Mutations in a minibinder designed against a Chishuiella DUF4240 domain-containing protein

Target, the DUF4240 domain-containing protein (possibly a single domain of it): MDFLDDLFNSFSVPAEPISGMLEEDLFWQIIENSLQEASNLNEQRQSLALELERLTAEDIIGFQIRLENLLFSLHSPEIWCAACIMNDETDPKHFFYFKNWIVSQGRELFEKALSHPDRLSYYFKEGFNEDDLYEFENFHSITNELFMVKVGLPIANYIEKKQLENFTENFPKPDFDWDDENFTNLQIFCPKLYKIFVEDYFVDEEDEEEDEDDIL

Starting minibinder, 93 residues: SKREIKRLEEEIRELKILLRYNILELFSIFFAMIERQIEFKKLSKNPSSKNKKKLKRIAKRLEELSKDFEETKEMIVELIIKLYEAKKELKKI

A model of the two together, with the target as the first chain:
Amino acid sequence: MDFLDDLFNSFSVPAEPISGMLEEDLFWQIIENSLQEASNLNEQRQSLALELERLTAEDIIGFQIRLENLLFSLHSPEIWCAACIMNDETDPKHFFYFKNWIVSQGRELFEKALSHPDRLSYYFKEGFNEDDLYEFENFHSITNELFMVKVGLPIANYIEKKQLENFTENFPKPDFDWDDENFTNLQIFCPKLYKIFVEDYFVDEEDEEEDEDDIL
Amino acid sequence: SKREIKRLEEEIRELKILLRYNILELFSIFFAMIERQIEFKKLSKNPSSKNKKKLKRIAKRLEELSKDFEETKEMIVELIIKLYEAKKELKKI
Repeated sequence: MDFLDDLFNSFSVPAEPISGMLEEDLFWQIIENSLQEASNLNEQRQSLALELERLTAEDIIGFQIRLENLLFSLHSPEIWCAACIMNDETDPKHFFYFKNWIVSQGRELFEKALSHPDRLSYYFKEGFNEDDLYEFENFHSITNELFMVKVGLPIANYIEKKQLENFTENFPKPDFDWDDENFTNLQIFCPKLYKIFVEDYFVDEEDEEEDEDDIL
Repeated sequence: SKREIKRLEEEIRELKILLRYNILELFSIFFAMIERQIEFKKLSKNPSSKNKKKLKRIAKRLEELSKDFEETKEMIVELIIKLYEAKKELKKI
């Protein structure tokens, strides 16, 4: 077996771990391309895998580093408040899925949420969702899974250790004053989201329960 | 020609990668469904209005995961067919 033929015919990886983020405009272009022909999150996942497959190893690694940077920017009590309202409640796992959903649905949605999450009240319908659940459970893993298929080793082996220290598993535990049973604080901070997902939804639930009771 | 052979070899390599990736995702979806079924069973033992709402969301998520599973299966079959056809075409050259 010719070792040089294997290297030439295989996916080329960096000789040393890298720390460079993918250029932000290119990151968002890749996300937009993944949305363009998709009708749901699973089709977007498949489309994104195709987009990433076309990249060099360095650009795939840089995509993951950029994603982690953007996820950290959403790691805040303000974004947690929106997760509680839009998804009824949250915990660290589901909060992670919510942040991934925000990044996955494009630059405009991300920038609106980052600016003030209550602005999602105008834009949440432009994103894919699954029956009023705004989470993308397997978005974060796409890059590493594809990288493992292409290279046979985890993407983390090719990322500088100090960069890995800024990744999701090392984010501070959310220590926010928001409480599942304290809807008053949620309403004050995100009044438009609260009206849509709590007040208007609750009124519809009461009407449904009254109709069911009337049958009796 | 050499150019056509290289094109087909590159296509075959890409299809193999995408096939392996989608097989991994099929198992990932399956285990996500199992996780939800376990959670559904746990919550069903402690009925409350809050748990009733959670049970409805888990059921909806299971339905979506089932659709994702079938879509990913269809993609795997499509990739297998394309891979077979590309290999057959390469043999003719």

The site is largely acidic. Binder helix 1 lies against target Ala49, Leu50, Leu146 and Val149, which are bordered by Arg45, Glu53 and Glu145. Binder helix 2 runs past target Asn42 and Gln46 and presents basic side chains to loops bearing Asp88, Glu89, Asp131 and Glu137. All structures and outcomes here are computational predictions, and none is a laboratory measurement. Each variant is built from, and compared with, the best design so far, called the incumbent. Mutations always refer to the binder.

(1) R13Q with E71P sends computed binding sharply down. In the incumbent, Arg13 on helix 1 forms a salt bridge with target Glu53, and Glu71 on helix 2 hydrogen-bonds to target Asn42. The variant cannot be placed reliably. Proline lacks the backbone amide hydrogen that a helix needs and may distort helix 2, but this pair does not separate the two effects.

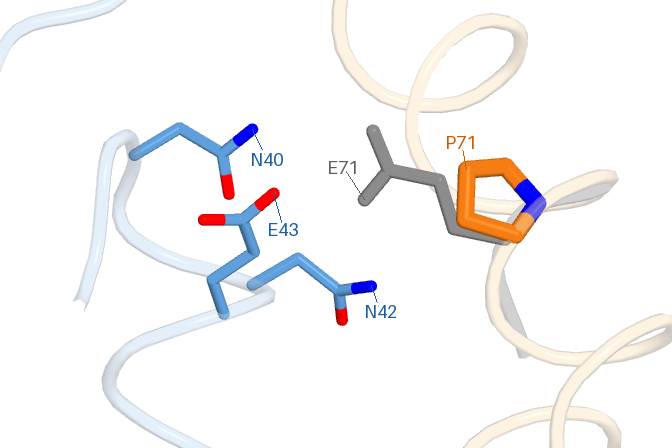
E71P near target Asn40, Asn42 and Glu43, overlaid on the earlier pose, with the old side chain gray, the new one orange and target residues blue. Only one of the repeated predictions is pictured each time, with dashes for its possible hydrogen bonds; the description keeps to bonds found in a majority of the models.

(2) R61M is predicted to diminish binding greatly. Arg61, on helix 2, pairs with target Glu137. Methionine keeps much of the length but none of the charge, and no dependable pose emerges, suggesting that this acidic loop needs a positive partner.

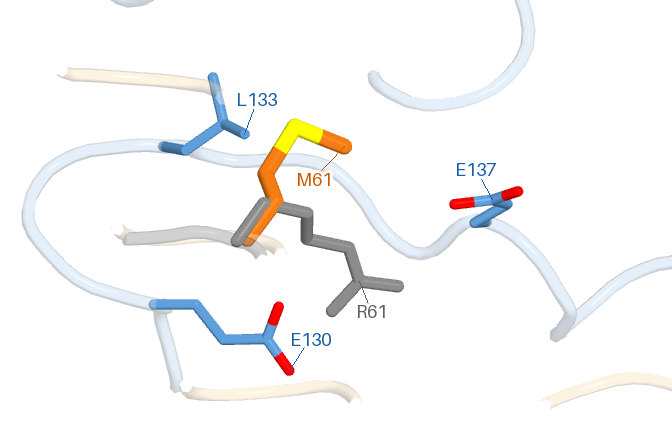
R61M overlaid on the earlier pose, with target Glu130, Leu133 and Glu137.

(3) With Y21D, the modelled interaction gets much weaker. Tyr21, on helix 1, rests against target Ala49, Glu145 and Leu146 and hydrogen-bonds to Arg45. Aspartate makes no lasting contact, and the binder adopts another pose. A short, charged side chain is probably a poor substitute for a ring covering this partly nonpolar surface.

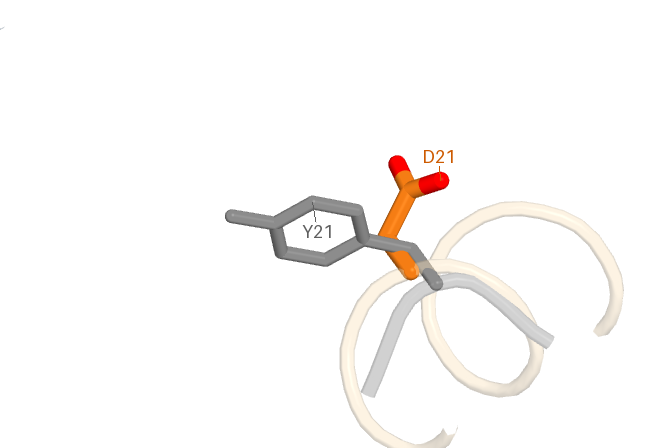
Y21D, with the old binder overlaid on the new pose and no target residue near enough to draw.

(4) R13L with D68Q leaves computed binding about level. Leu13 gives up the salt bridge to target Glu53 and only grazes Ser10, while binder Lys16 gains a salt bridge to target Asp6. On helix 2, Gln68 still lies against target Asn42, sheds the repulsion between Asp68 and target Glu130, and hydrogen-bonds to Asn138. Binder Ile17 loses contact with target Val149, and binder Tyr21 loses its hydrogen bond to Arg45. Gains and losses may cancel, and the starting design remains the incumbent.

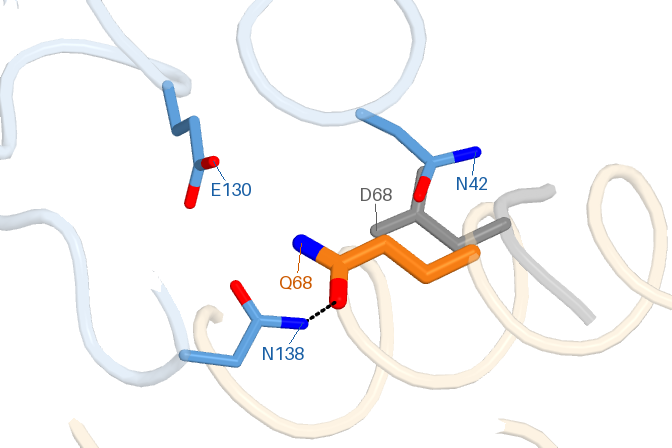
D68Q with target Asn42, Glu130 and Asn138.

(5) The variant carrying R57G and M75Q underperforms badly in silico. Both positions lie on helix 2, where Arg57 bridges to target Asp88 and Glu89 and hydrogen-bonds to the Asn87 backbone, and Met75 leans on target Gln46. The variant's placement is uncertain. Glycine removes the charge and can loosen a helix, though the glutamine may also contribute.

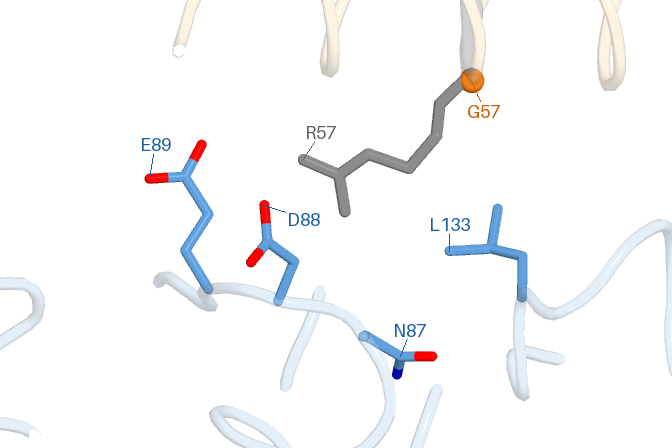
R57G overlaid on the earlier pose, with target Asn87, Asp88, Glu89 and Leu133.

(6) Y21K lowers computed binding steeply. The contacts of Tyr21 with target Arg45, Ala49, Glu145 and Leu146 give way to a complex with no settled arrangement. Lysine is long but has no flat ring, and would bring positive charge near Arg45. Since aspartate also fares poorly, loss of the ring is the likelier shared cause.

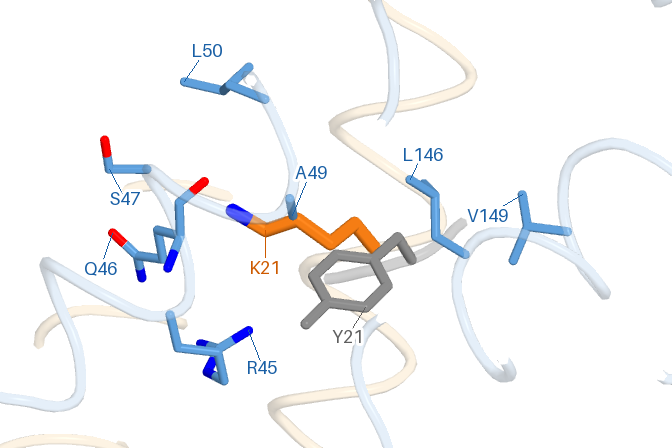
Y21K overlaid on the earlier pose, with target Arg45, Gln46, Ala49, Leu50, Leu146 and Val149 among the residues drawn.

(7) R57M alone makes the modelled interaction far weaker. Methionine cannot reproduce the arginine's bonds to the target's Asn87–Glu89 loop, and the binder finds no reliable position. Because methionine suits helices well, the result points to the missing charge and hydrogen bonding, which could also account for variant 5.

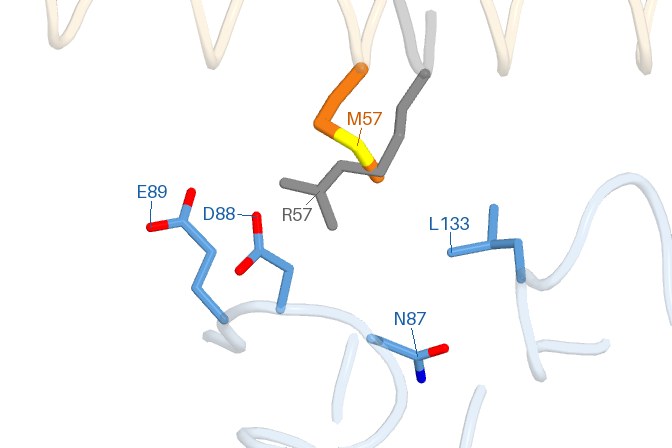
R57M with target Asn87, Asp88, Glu89 and Leu133.

(8) E63K is predicted to boost binding. Glu63, on helix 2, has no persistent target contact, and Lys63 merely brushes Ile215 at the end of the target's acidic tail. Direct contacts explain little here, although swapping a negative charge for a positive one may improve long-range attraction. This variant becomes the incumbent.

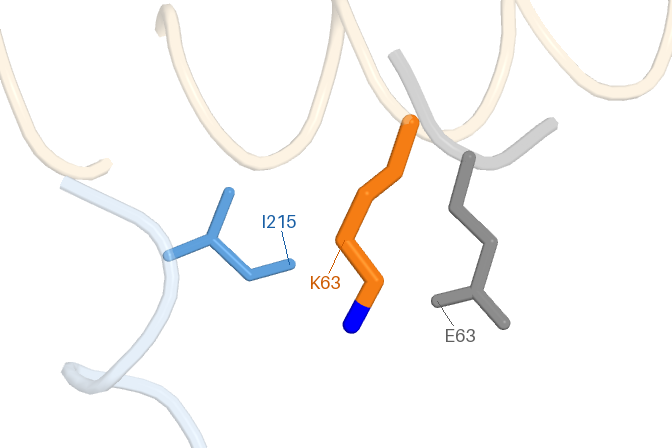
E63K with target Ile215.

(9) Under A32Q, computed binding falls a long way. Ala32, on helix 1, just reaches target Glu137, whereas glutamine presses against it. The added contact does not itself explain the drop. Possibly the larger side chain crowds a residue that also serves as the partner of binder Arg36 and Arg61.

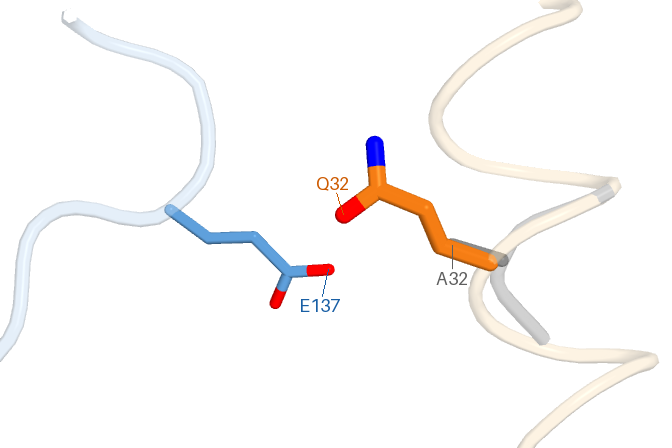
A32Q with target Glu137.

(10) R13Q, now on its own, underperforms in silico. The salt bridge to target Glu53 disappears, and Gln13 holds no contact in its place. Binder Lys16 and Leu19 engage target Asp6 and Leu7, respectively, while binder Ile17 loses Val149. The bridge seems helpful but dispensable, given the level result of variant 4. The milder decline also implicates proline in variant 1, although the backgrounds differ by E63K.

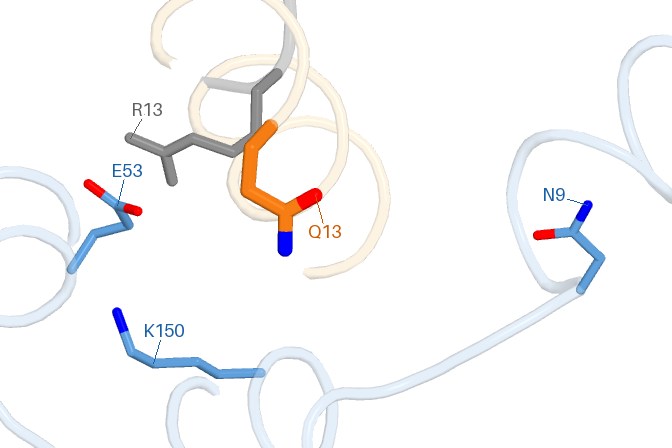
R13Q with target Asn9, Glu53 and Lys150.

(11) Y21V weakens the modelled interaction severely. The binder takes a different pose, in which valine touches target Ala49 and Leu50 but loses the tyrosine's contacts with Arg45, Glu145 and Leu146. Nonpolar character alone appears insufficient. All three replacements are consistent with a need for tyrosine's broad ring, and perhaps its hydroxyl.

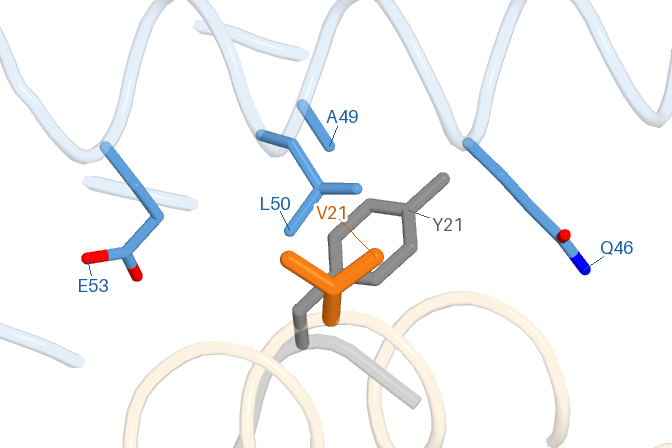
Y21V with target Gln46, Ala49, Leu50 and Glu53, the old binder overlaid on the new pose.

(12) K60E drives computed binding far down. Lys60, on helix 2, only skims target Asp131, but glutamate places a like charge beside it. The pose shifts, and binder Arg57 comes to rest against target Leu133. Repulsion is the probable cause, showing how a lightly touching position can still matter.

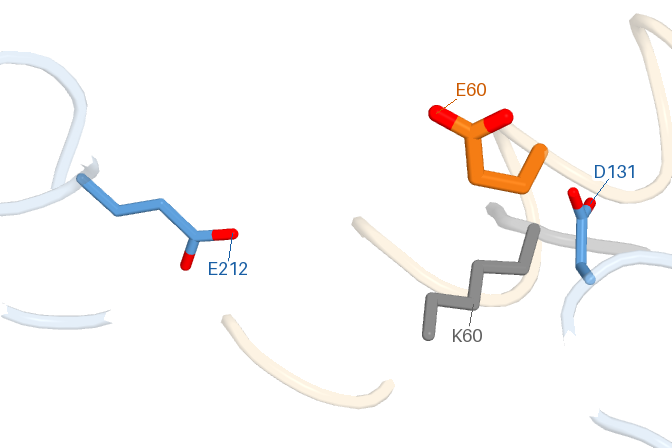
K60E with target Asp131 and Glu212.

(13) N22D is predicted to reduce binding substantially. Asn22, on helix 1, makes glancing contact with target Arg45 and Gln46, and with aspartate the pose is no longer well defined. Although an acid might be expected to suit Arg45, it loses the amide's hydrogen-bond donor and may be costly to shield from water.

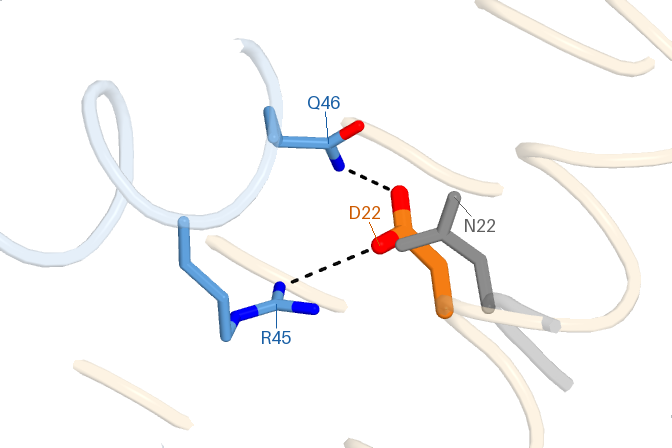
N22D with target Arg45 and Gln46.

(14) N22E likewise falls far short of the incumbent in silico. The longer acid yields no trustworthy pose to replace the asparagine's light contact with target Arg45 and Gln46. Extra reach does not help, suggesting that negative charge or loss of the amide is the difficulty in both variants.

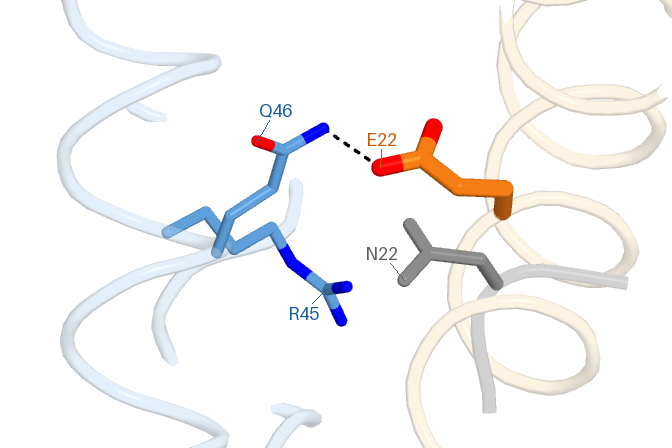
N22E with target Arg45 and Gln46.

(15) With K56R, computed binding goes up. Lys56, on helix 2, has no stable partner, whereas arginine forms a salt bridge with target Glu130, plausibly through its longer reach and broad guanidinium group. Binder Glu64 also loses its like-charge contact with Glu130, and binder Lys53 settles against target Asp88. K56R joins E63K in the incumbent.

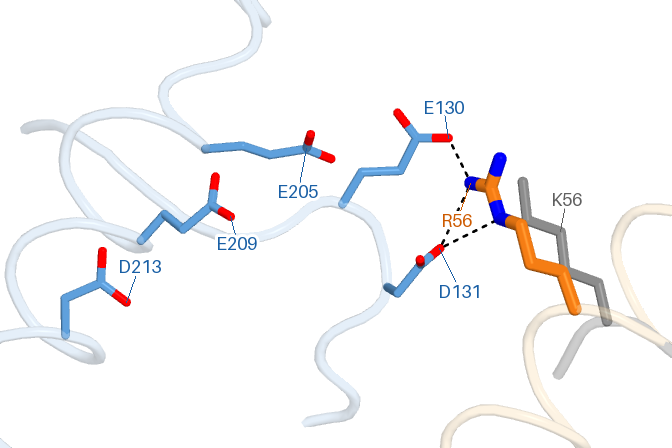
K56R with target Glu130, Asp131, Glu205, Glu209 and Asp213.

(16) E25F with S28N, both on helix 1, outperforms the incumbent in silico. Glu25 has a salt bridge to target Arg45 and a hydrogen bond to Asn138, but lies near the like-charged Glu145. Phe25 instead rests against Arg45 and Asn138. Asn28 hydrogen-bonds to Glu145, which Ser28 scarcely reaches. Binder Asn22 gains hydrogen bonds to target Arg45 and Gln46, and binder Leu18 meets Ala49, while binder Thr72 loses its bond to Arg45. Reduced repulsion and a closer fit may both help, but neither mutation is tested alone. Both are kept.

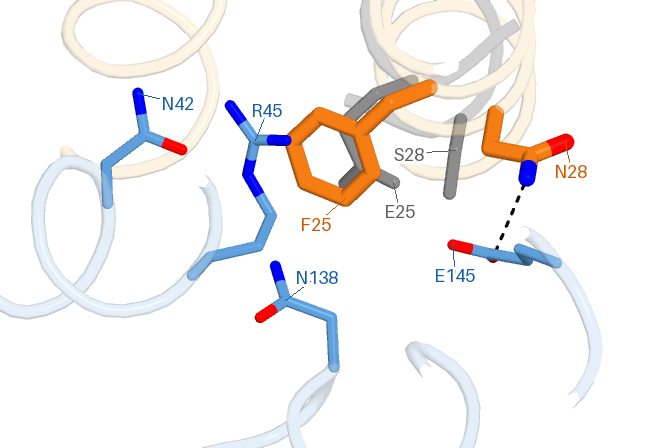
E25F and S28N with target Asn42, Arg45, Asn138 and Glu145.

Variant 16 is the best design overall, carrying E25F, S28N, K56R and E63K. Its interface is modelled with confidence, and its predicted binding is far stronger than that of the starting design.

Final sequence: SKREIKRLEEEIRELKILLRYNILFLFNIFFAMIERQIEFKKLSKNPSSKNKKKLRRIAKRLKELSKDFEETKEMIVELIIKLYEAKKELKKI

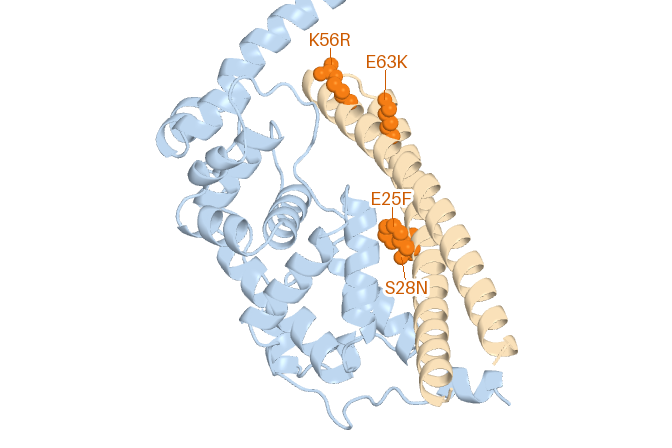
The final complex, with the target pale blue, the binder pale orange and the mutated side chains as orange spheres.

On helix 1, the predictions favor Tyr21 across target Arg45, Ala49, Glu145 and Leu146, flanked by nonpolar Ile17 and Leu18. They favor a neutral amide at position 22, a small side chain at 32, and Phe25 with Asn28 as a pair. Arginine is preferred to glutamine at 13, although it is not among the final contacts.

On helix 2, they favor positive charge facing the target's acidic loops: Arg57 toward Glu89, Arg61 toward Glu137, Lys60 by Asp131 and Lys63 at the periphery. Arg56 is also preferred, though the Glu130 bridge it forms in variant 15 does not persist in the final model. The changes to avoid are replacing Tyr21 with a small or charged residue, neutralizing Arg57 or Arg61, placing acids at 22 or 60, enlarging Ala32 to glutamine and, probably, putting proline within helix 2.